Designing a minibinder against a DUF4388 domain-containing protein

The starting design is a helical minibinder of 69 residues that lays its first and third helices against a largely helical face of the target, a DUF4388 domain-containing protein from Synechococcales.

Target sequence: MQGTLNEIDLRSILRLIELGQRTGQLFVEVYPHQSCGRVLLDKVGYWFFFFVDGKLVYAADQDCGNLRRLQDYLRHHDIAIPLGEIELESLALNHIPEYACLWQLLSKNILTPAQAHRIVLGMVQEVLFDVLSLRQGNFVFALGSALEPPLTSFAITPY

Starting binder: MSLLELEFEIFEFLARVGDEDFADAAADLAEELESSDDPDIRELGFAFRRYFEKHPDAFEEIRERLRNQ

Folding the sequences together gives this model.
């Protein structure tokens, strides 16, 4: 499934993915100089959403690989990333570093499942605000799993 | 109402606000969400604040308000 946000809005895309119980990734892209309502983009912008059985399980933008977003959400929950407990080399090799970091924190009982669920919920909602701000954009939905448990248990049901 | 439905309603509300009032409306909304008794709504407020912090050229006043709270 592919098209433009002018032809079908994000809300309708999410509904189609949920109704079809699809597992895959939604990729959204905009080119520089496109007007985005009250926002102007200076470079190519891209966002991605991960789905399992039609439910949102993770979302990110192009800058999330540096872990700054995750650090902000952890600080919001009064959690500091412990010195020496995070295996940074495994994060650098991971396709989705935030997912790997969350998994390490859960496995070490530094982060509770409820906190992890709420953090992932906030991250997805933040990316939804970004994409809802777009007046234009190209989208592609690709089938296939790119995430593994436990993050797939933090699904968000849009309807 | 689901949290996703609430997010869409927030965005639709802000789309109706005039450009001169937008900074104040967004800041007031962020403060209201972050003061909620519901931890899921508080998290939505934090996500909303981060959204505005990522739009530096159009929303500098909003970022200053959120940063100073």
């Amino acid at each position: 499934m592919q098209g433009t946000l002018n032809e079908i809005d994000l809300r309708s895309i999410l509904r189609l993915i949920e109704l079809g119980q699809r597992t895959g990734q939604l990729f959204v892209e905009v080119y520089p100089h496109q007007s985005c309502g009250r926002v102007l983009l200076d470079k190519v912008g891209y966002w991605f959403f991960f789905f399992v059985d039609g439910k949102l399980v993770y979302a990110a933008d192009q800058d999330c690989g540096n872990l700054r977003r995750l650090q902000d959400y952890l600080r919001h929950h009064d959690i500091a990333i412990p010195l020496g407990e995070i295996e940074l080399e495994s994060l650098a090799l991971n396709h989705i570093p935030e997912y790997a970091c969350l998994w390490q924190l859960l496995s070490k009982n530094i982060l509770t499942p409820a906190q992890a669920h709420r953090i992932v919920l906030g991250m997805v909602q933040e990316v939804l605000f970004d994409v809802l701000s777009l007046r234009q954009g190209n989208f592609v939905f690709a089938l296939g799993s790119a995430l593994e448990p436990p993050l797939t248990s933090f699904a968000i049901t849009p309807y | 109402m689901s949290l996703l439905e609430l997010e869409f309603e927030i965005f639709e509300f802000l789309a109706r606000v005039g450009d001169e009032d937008f900074a104040d409306a967004a800041a007031d909304l962020a403060e209201e969400l972050e003061s909620s008794d519901d931890p899921d709504i508080r998290e939505l407020g934090f996500a909303f604040r981060r959204y505005f912090e990522k739009h530096p050229d159009a929303f500098e006043e909003i970022r200053e308000r959120l940063r100073n709270q």

On the binder's third helix, Arg50 and Lys54 meet the target's acidic Asp72, Glu126 and Asp130, while Leu44, Phe48 and Tyr51 gather around target Phe129. On its first helix, Phe8 and Phe11 rest on target Leu132. All structures and outcomes here are computed, and none has been confirmed by experiment. Each mutant is built on and compared with the parent sequence, meaning the best design so far.

1. If we introduce Glu5Lys+Ala15Leu, does predicted binding go down? Yes, it drops. Binder Glu5 grazes target Arg11, whereas lysine makes no lasting contact, and position 15 makes none either way. Binder Lys54 also loses its salt bridge to target Asp130. A positive charge near that arginine may be unwelcome, but neither swap is tested alone.

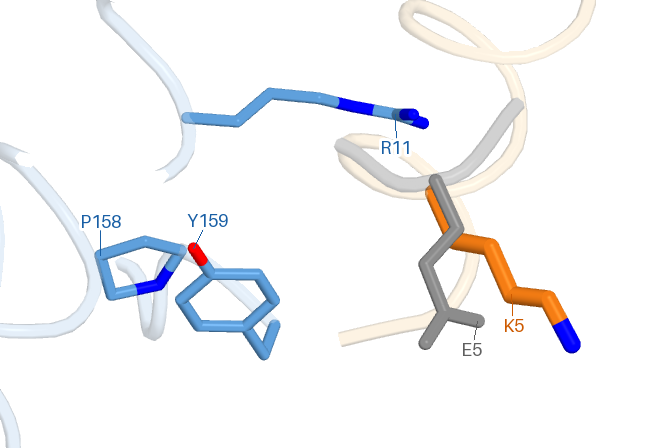
Glu5Lys near target Arg11, Pro158 and Tyr159, with the old side chain gray, the new one orange and target residues blue. In every panel, a dashed line is a polar contact in that particular model; the description keeps to bonds found in a majority of the models.

2. What is Arg50Ala likely to do to binding? Likely diminish it greatly. Binder Arg50, on the third helix, lies against target Arg69 and Tyr73 and forms salt bridges with Asp72 and Glu126. Alanine has neither the reach nor the charge, and the mutant cannot be placed reliably on the target. This arginine appears to be an anchor.

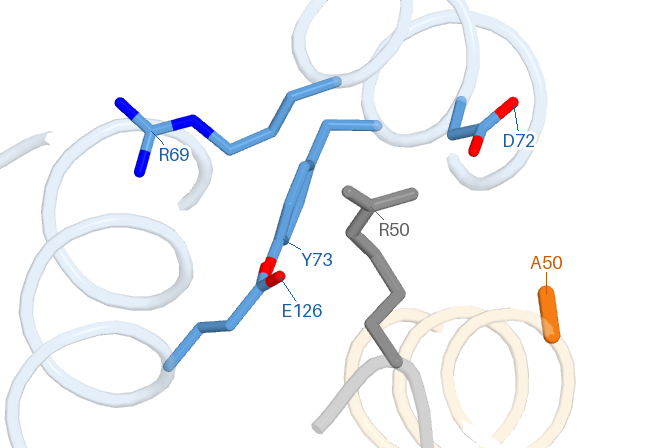
Arg50Ala laid onto the earlier design's pose, with target Arg69, Asp72, Tyr73 and Glu126.

3. Does Pro39Ala make the binder stick better in the prediction? No, binding stays roughly where it was. At the start of the third helix, alanine leans on target Arg118 as proline does, so the ring seems dispensable. The parent sequence stays.

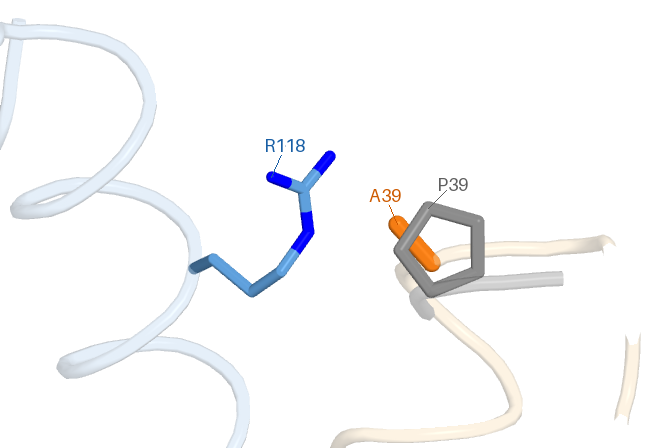
Pro39Ala beside target Arg118.

4. Could Glu7Tyr+Glu12Arg weaken the interaction? Yes, it likely does. On the first helix, tyrosine reaches target Leu132 but gives up Glu7's contact with target Gln125 and its hydrogen bond to the Phe129 backbone. Arg12 forfeits Glu12's salt bridge with target Arg11, and binder Phe11 comes off target Leu132. Crowding by the ring or the charge reversal could be responsible.

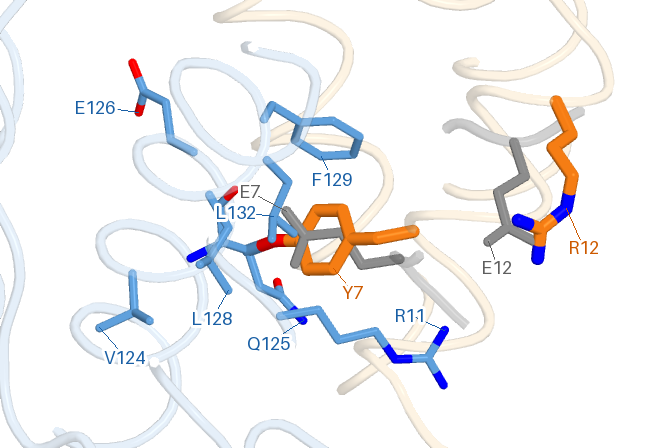
Glu7Tyr+Glu12Arg with target Arg11, Gln125, Leu128, Phe129 and Leu132.

5. With Phe22Lys+Ala58Leu, does predicted binding go down? No, it goes up, and this mutant becomes the parent sequence. Neither Lys22 on the second helix nor Leu58 on the fourth holds a contact with the target, although Ala58 brushes target Arg38 beforehand. Binder Tyr51 even loses its hydrogen bond to target Ser133, so the contacts leave the gain unexplained.

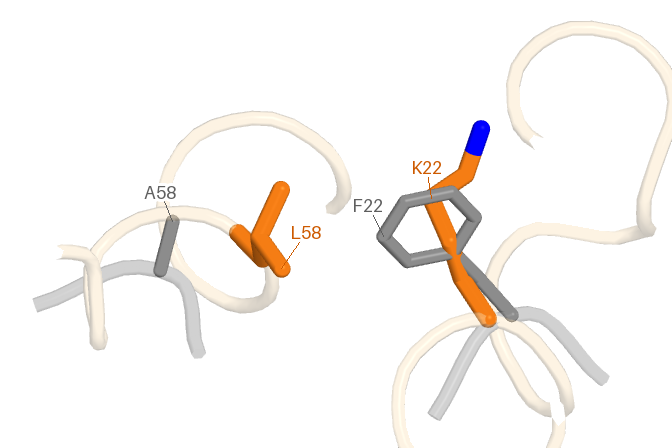
Ala58Leu and Phe22Lys, with the old binder laid onto the new pose and no target residue close enough to draw.

6. What is Leu3Phe+Phe11His likely to do to binding? Likely diminish it. Phe3 sits on target Leu121 as leucine does. His11 keeps target Leu132 and Ser133 and adds a hydrogen bond to the Phe129 backbone, but binder Phe8 leaves target Leu132 and binder Glu12 parts from target Arg11. A polar ring may suit this greasy patch poorly, though Phe3 could share the blame.

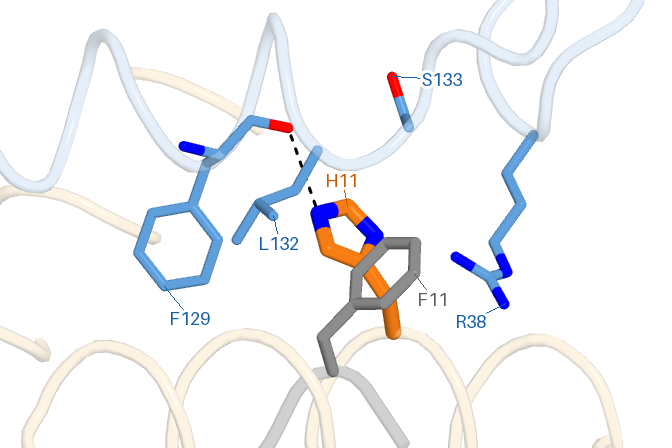
Phe11His with target Arg38, Phe129, Leu132 and Ser133.

7. Does Glu64Arg improve the modelled grip on the target? No, it stays about the same, and the swap is not kept. Neither side chain engages the target from this spot on the fourth helix, which probably explains why reversing the charge matters so little.

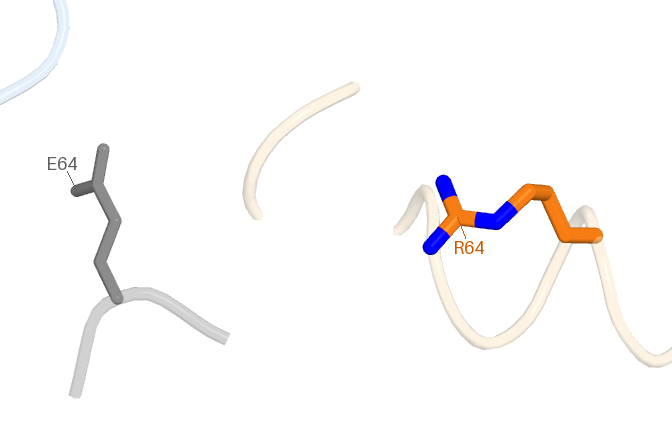
Glu64Arg, with the old binder laid onto the new pose and no target residue within drawing distance.

8. Could Leu44Val+Lys54Arg+Glu64Gln weaken the interaction? Yes, it likely does. Arg54 preserves the lysine's salt bridges with target Glu126 and Asp130, and position 64 remains out of contact. Val44 still touches target Gln125 but no longer reaches Phe129. Being shorter than leucine and less suited to a helix, valine is the likeliest cause, though it is not isolated.

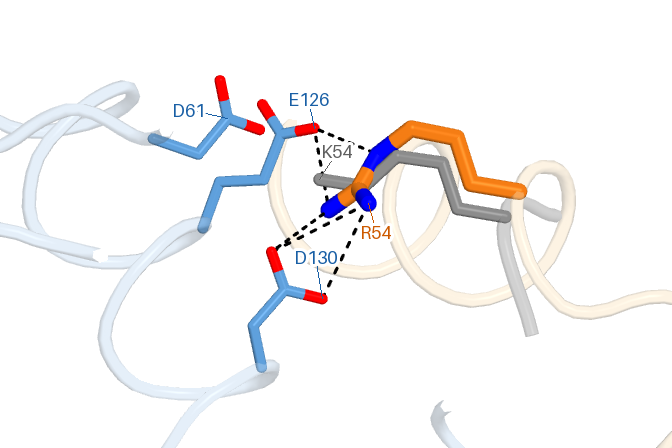
Lys54Arg with target Asp61, Glu126 and Asp130.

9. If we introduce Glu7Ala+Arg42Ile, does predicted binding fall? No, it holds steady, and the parent sequence is unchanged. Ala7 retains only the packing on target Phe129, while binder position 42 skims target His76 before and after. Glu7's backbone hydrogen bond therefore looks expendable.

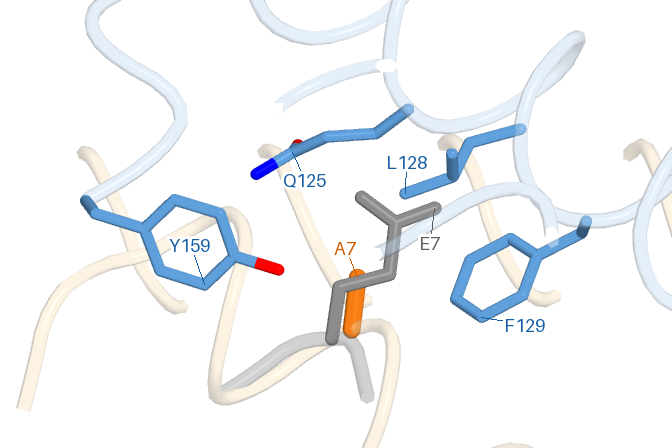
Glu7Ala with target Gln125, Leu128, Phe129 and Tyr159.

10. What is Phe11Tyr+Glu43Phe+His55Asn likely to do to binding? Likely diminish it sharply. Tyr11 adds a hydrogen bond to the backbone of target Leu132. Phe43 spreads onto target Ile119 and Gly122 but sacrifices Glu43's hydrogen bonds with target His76 and His77, and Asn55 loses His55's bond to target Asp130. Wider packing may be a poor trade for those polar partners, although the swaps cannot be separated.

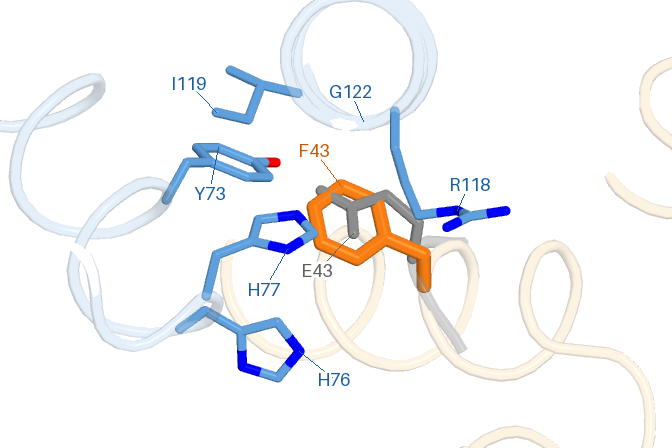
Glu43Phe among target Tyr73, His76, His77, Arg118, Ile119 and Gly122.

11. Is Leu3Glu+Tyr51Phe expected to make the binder stick better? No, it makes binding worse. Glu3 leaves target Leu121 for Ile156 and a hydrogen bond to the Thr157 backbone. Phe51 keeps the tyrosine's packing on target Phe129, Asp130 and Ser133. The cost may come from losing a hydrophobic contact at position 3, or from removing a hydroxyl beside polar neighbours.

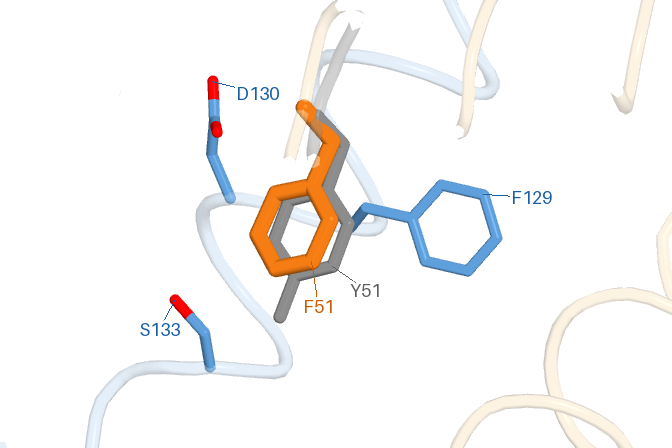
Tyr51Phe against target Phe129, Asp130 and Ser133.

12. Could Glu7Val+Glu53Arg+Ile62Met weaken the interaction? Unlikely; it should strengthen it, and all these swaps join the parent sequence. Val7 rests on target Gln125 and Phe129 without the glutamate's backbone hydrogen bond, while binder positions 53 and 62 have no stable contact before or after. A compact nonpolar side chain plausibly suits target Phe129, but the credit belongs to the set.

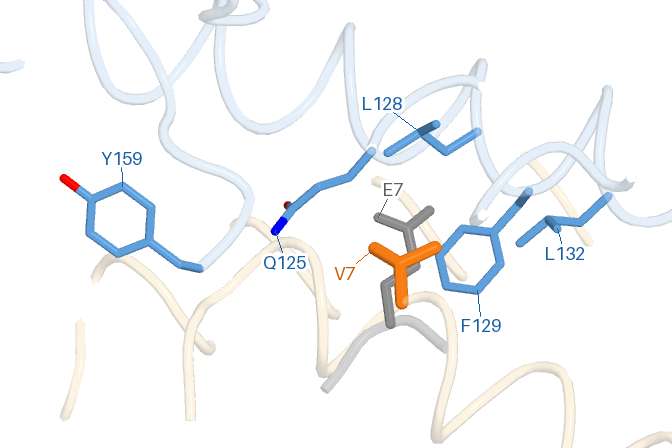
Glu7Val with target Gln125, Leu128, Phe129, Leu132 and Tyr159.

13. With Phe11Ile+Pro39His+Arg50Glu, does predicted binding go down? Yes, it drops steeply. Ile11 trades target Ser133 for Phe129, and His39 gains a hydrogen bond to target Arg118. Glu50, however, abandons the arginine's salt bridges and puts a negative charge beside target Asp72. Binder Arg53 now pairs with that aspartate, apparently without compensating. Given mutant 2, position 50 is the main suspect.

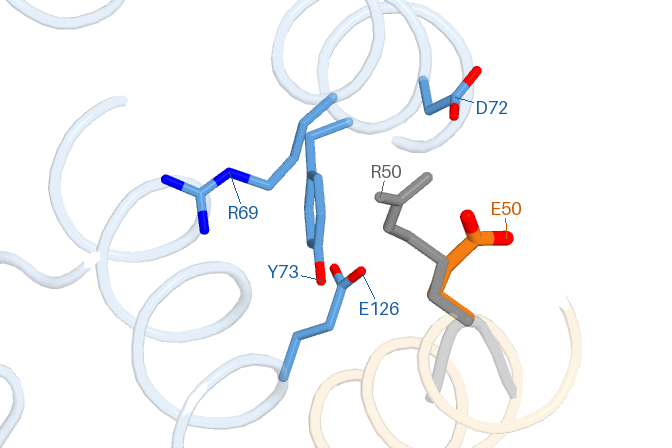
Arg50Glu with target Arg69, Asp72, Tyr73 and Glu126.

14. What is Phe11Asp+Ala47Tyr+Arg50Ile likely to do to binding? Likely diminish it severely, with no trustworthy pose left from which to read contacts. Asp11 brings charge to a position that rests on target Leu132, Tyr47 adds bulk where alanine fits against target Gly122, and Ile50 cannot form salt bridges. Losing Arg50 could be enough by itself.

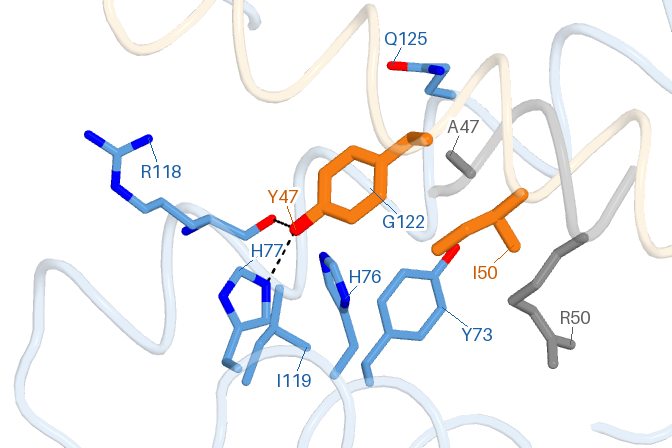
Ala47Tyr and Arg50Ile with target Tyr73, His76, His77, Arg118, Ile119, Gly122 and Gln125.

15. Does Arg50Pro+Tyr51Gly give a tighter predicted complex? No, binding is far worse, and the binder's placement becomes uncertain. The swaps remove the arginine that pairs with target Asp72 and Glu126 and the ring that covers target Phe129. Proline and glycine also tend to destabilize helices, so the third helix itself may suffer.

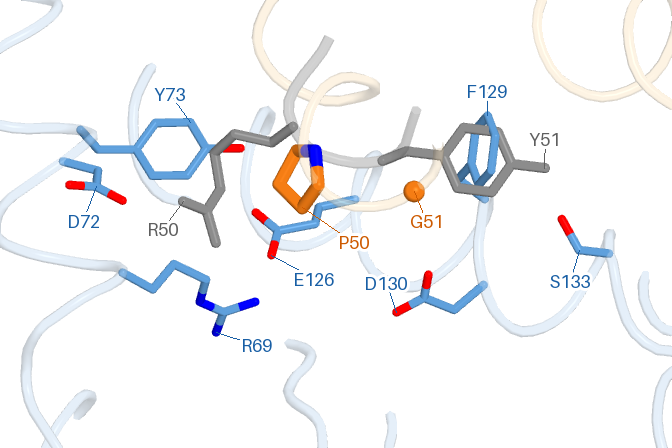
Arg50Pro+Tyr51Gly with target Arg69, Asp72, Tyr73, Glu126, Phe129, Asp130 and Ser133.

16. Could Ser2Gly weaken the interaction? Unlikely; it should stay similar, so the parent sequence stands. Near the binder's N terminus, Ser2 hydrogen-bonds to the backbone of target Pro158 and touches Tyr159. Glycine does neither, while binder His55 regains its bond to target Asp130. The serine's contacts seem to add little.

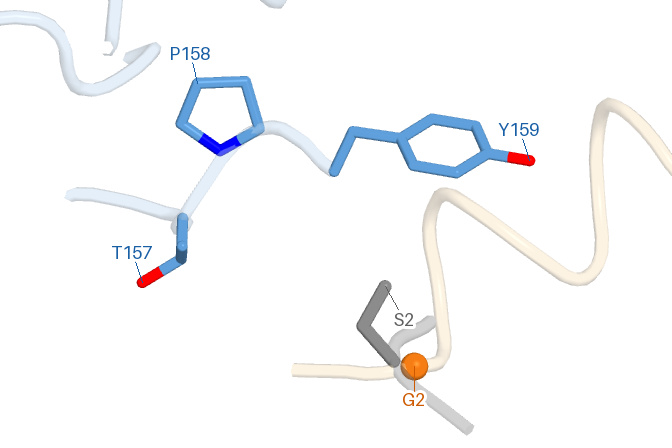
Ser2Gly near target Thr157, Pro158 and Tyr159.

17. If we introduce His55Arg, does predicted binding go down? No, it goes up, and the swap is kept. In the loop after the third helix, His55 only grazes target Ser133, whereas arginine lies against target Lys43 despite their like charges. The pose shifts: binder Leu3 gains target Gln125, Leu128 and a backbone hydrogen bond with Pro158, while binder Glu12 loses target Arg11. The benefit may come from this reseating more than from the arginine's own contact.

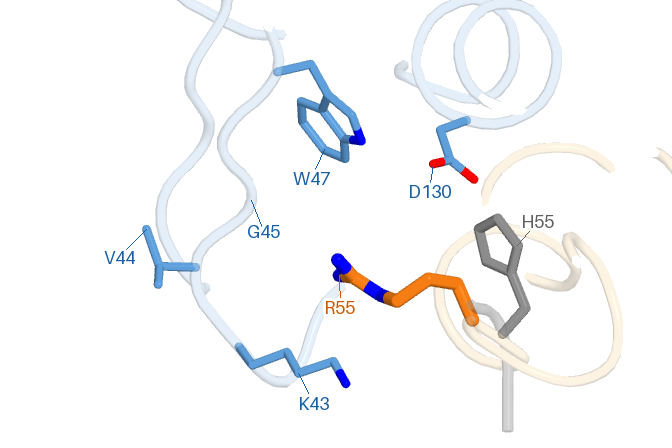
His55Arg, with the old binder laid onto the new pose, near target Lys43, Val44, Gly45, Trp47 and Asp130.

Mutant 17 is the best design overall, carrying Glu7Val+Phe22Lys+Glu53Arg+His55Arg+Ala58Leu+Ile62Met. Its interface is modelled with confidence, and it is predicted to bind far better than the start.

Final binder: MSLLELVFEIFEFLARVGDEDKADAAADLAEELESSDDPDIRELGFAFRRYFRKRPDLFEEMRERLRNQ

Its fourth helix now engages the target: binder Leu58 meets target Leu41 and Trp47, Met62 meets target Ser133, and binder Glu61 and Glu64 form salt bridges with target Arg135 and Arg38, respectively.

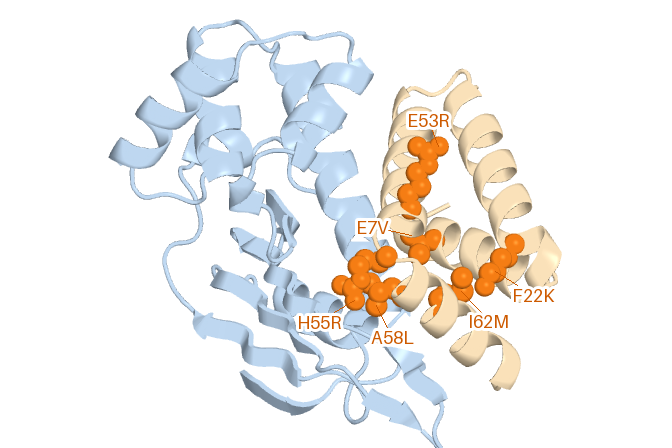
The whole final complex, target pale blue and binder pale orange, with side chains that differ from the start as orange spheres.

For this target, the predictions most clearly favor arginine at binder position 50, facing target Asp72 and Glu126; every mutant lacking it fares far worse. With less direct evidence, they favor a positive side chain at 54 for target Glu126 and Asp130, glutamate at 43 for target His76 and His77, and a small residue at 47 against target Gly122. Around target Phe129 and Leu132, they favor hydrophobic cover from binder Phe8, Phe11, Leu44, Phe48 and Tyr51, with a compact residue at 7. Arginine at 55 helps, perhaps through the pose, while the swaps tried singly at 2, 39 and 64 matter little.

Above all, the predictions argue against losing Arg50. They also caution against polar residues at 11, aromatic bulk at 7, 43 or 47, a shorter side chain at 44 and positive charge near target Arg11, though each of these is seen only alongside other swaps.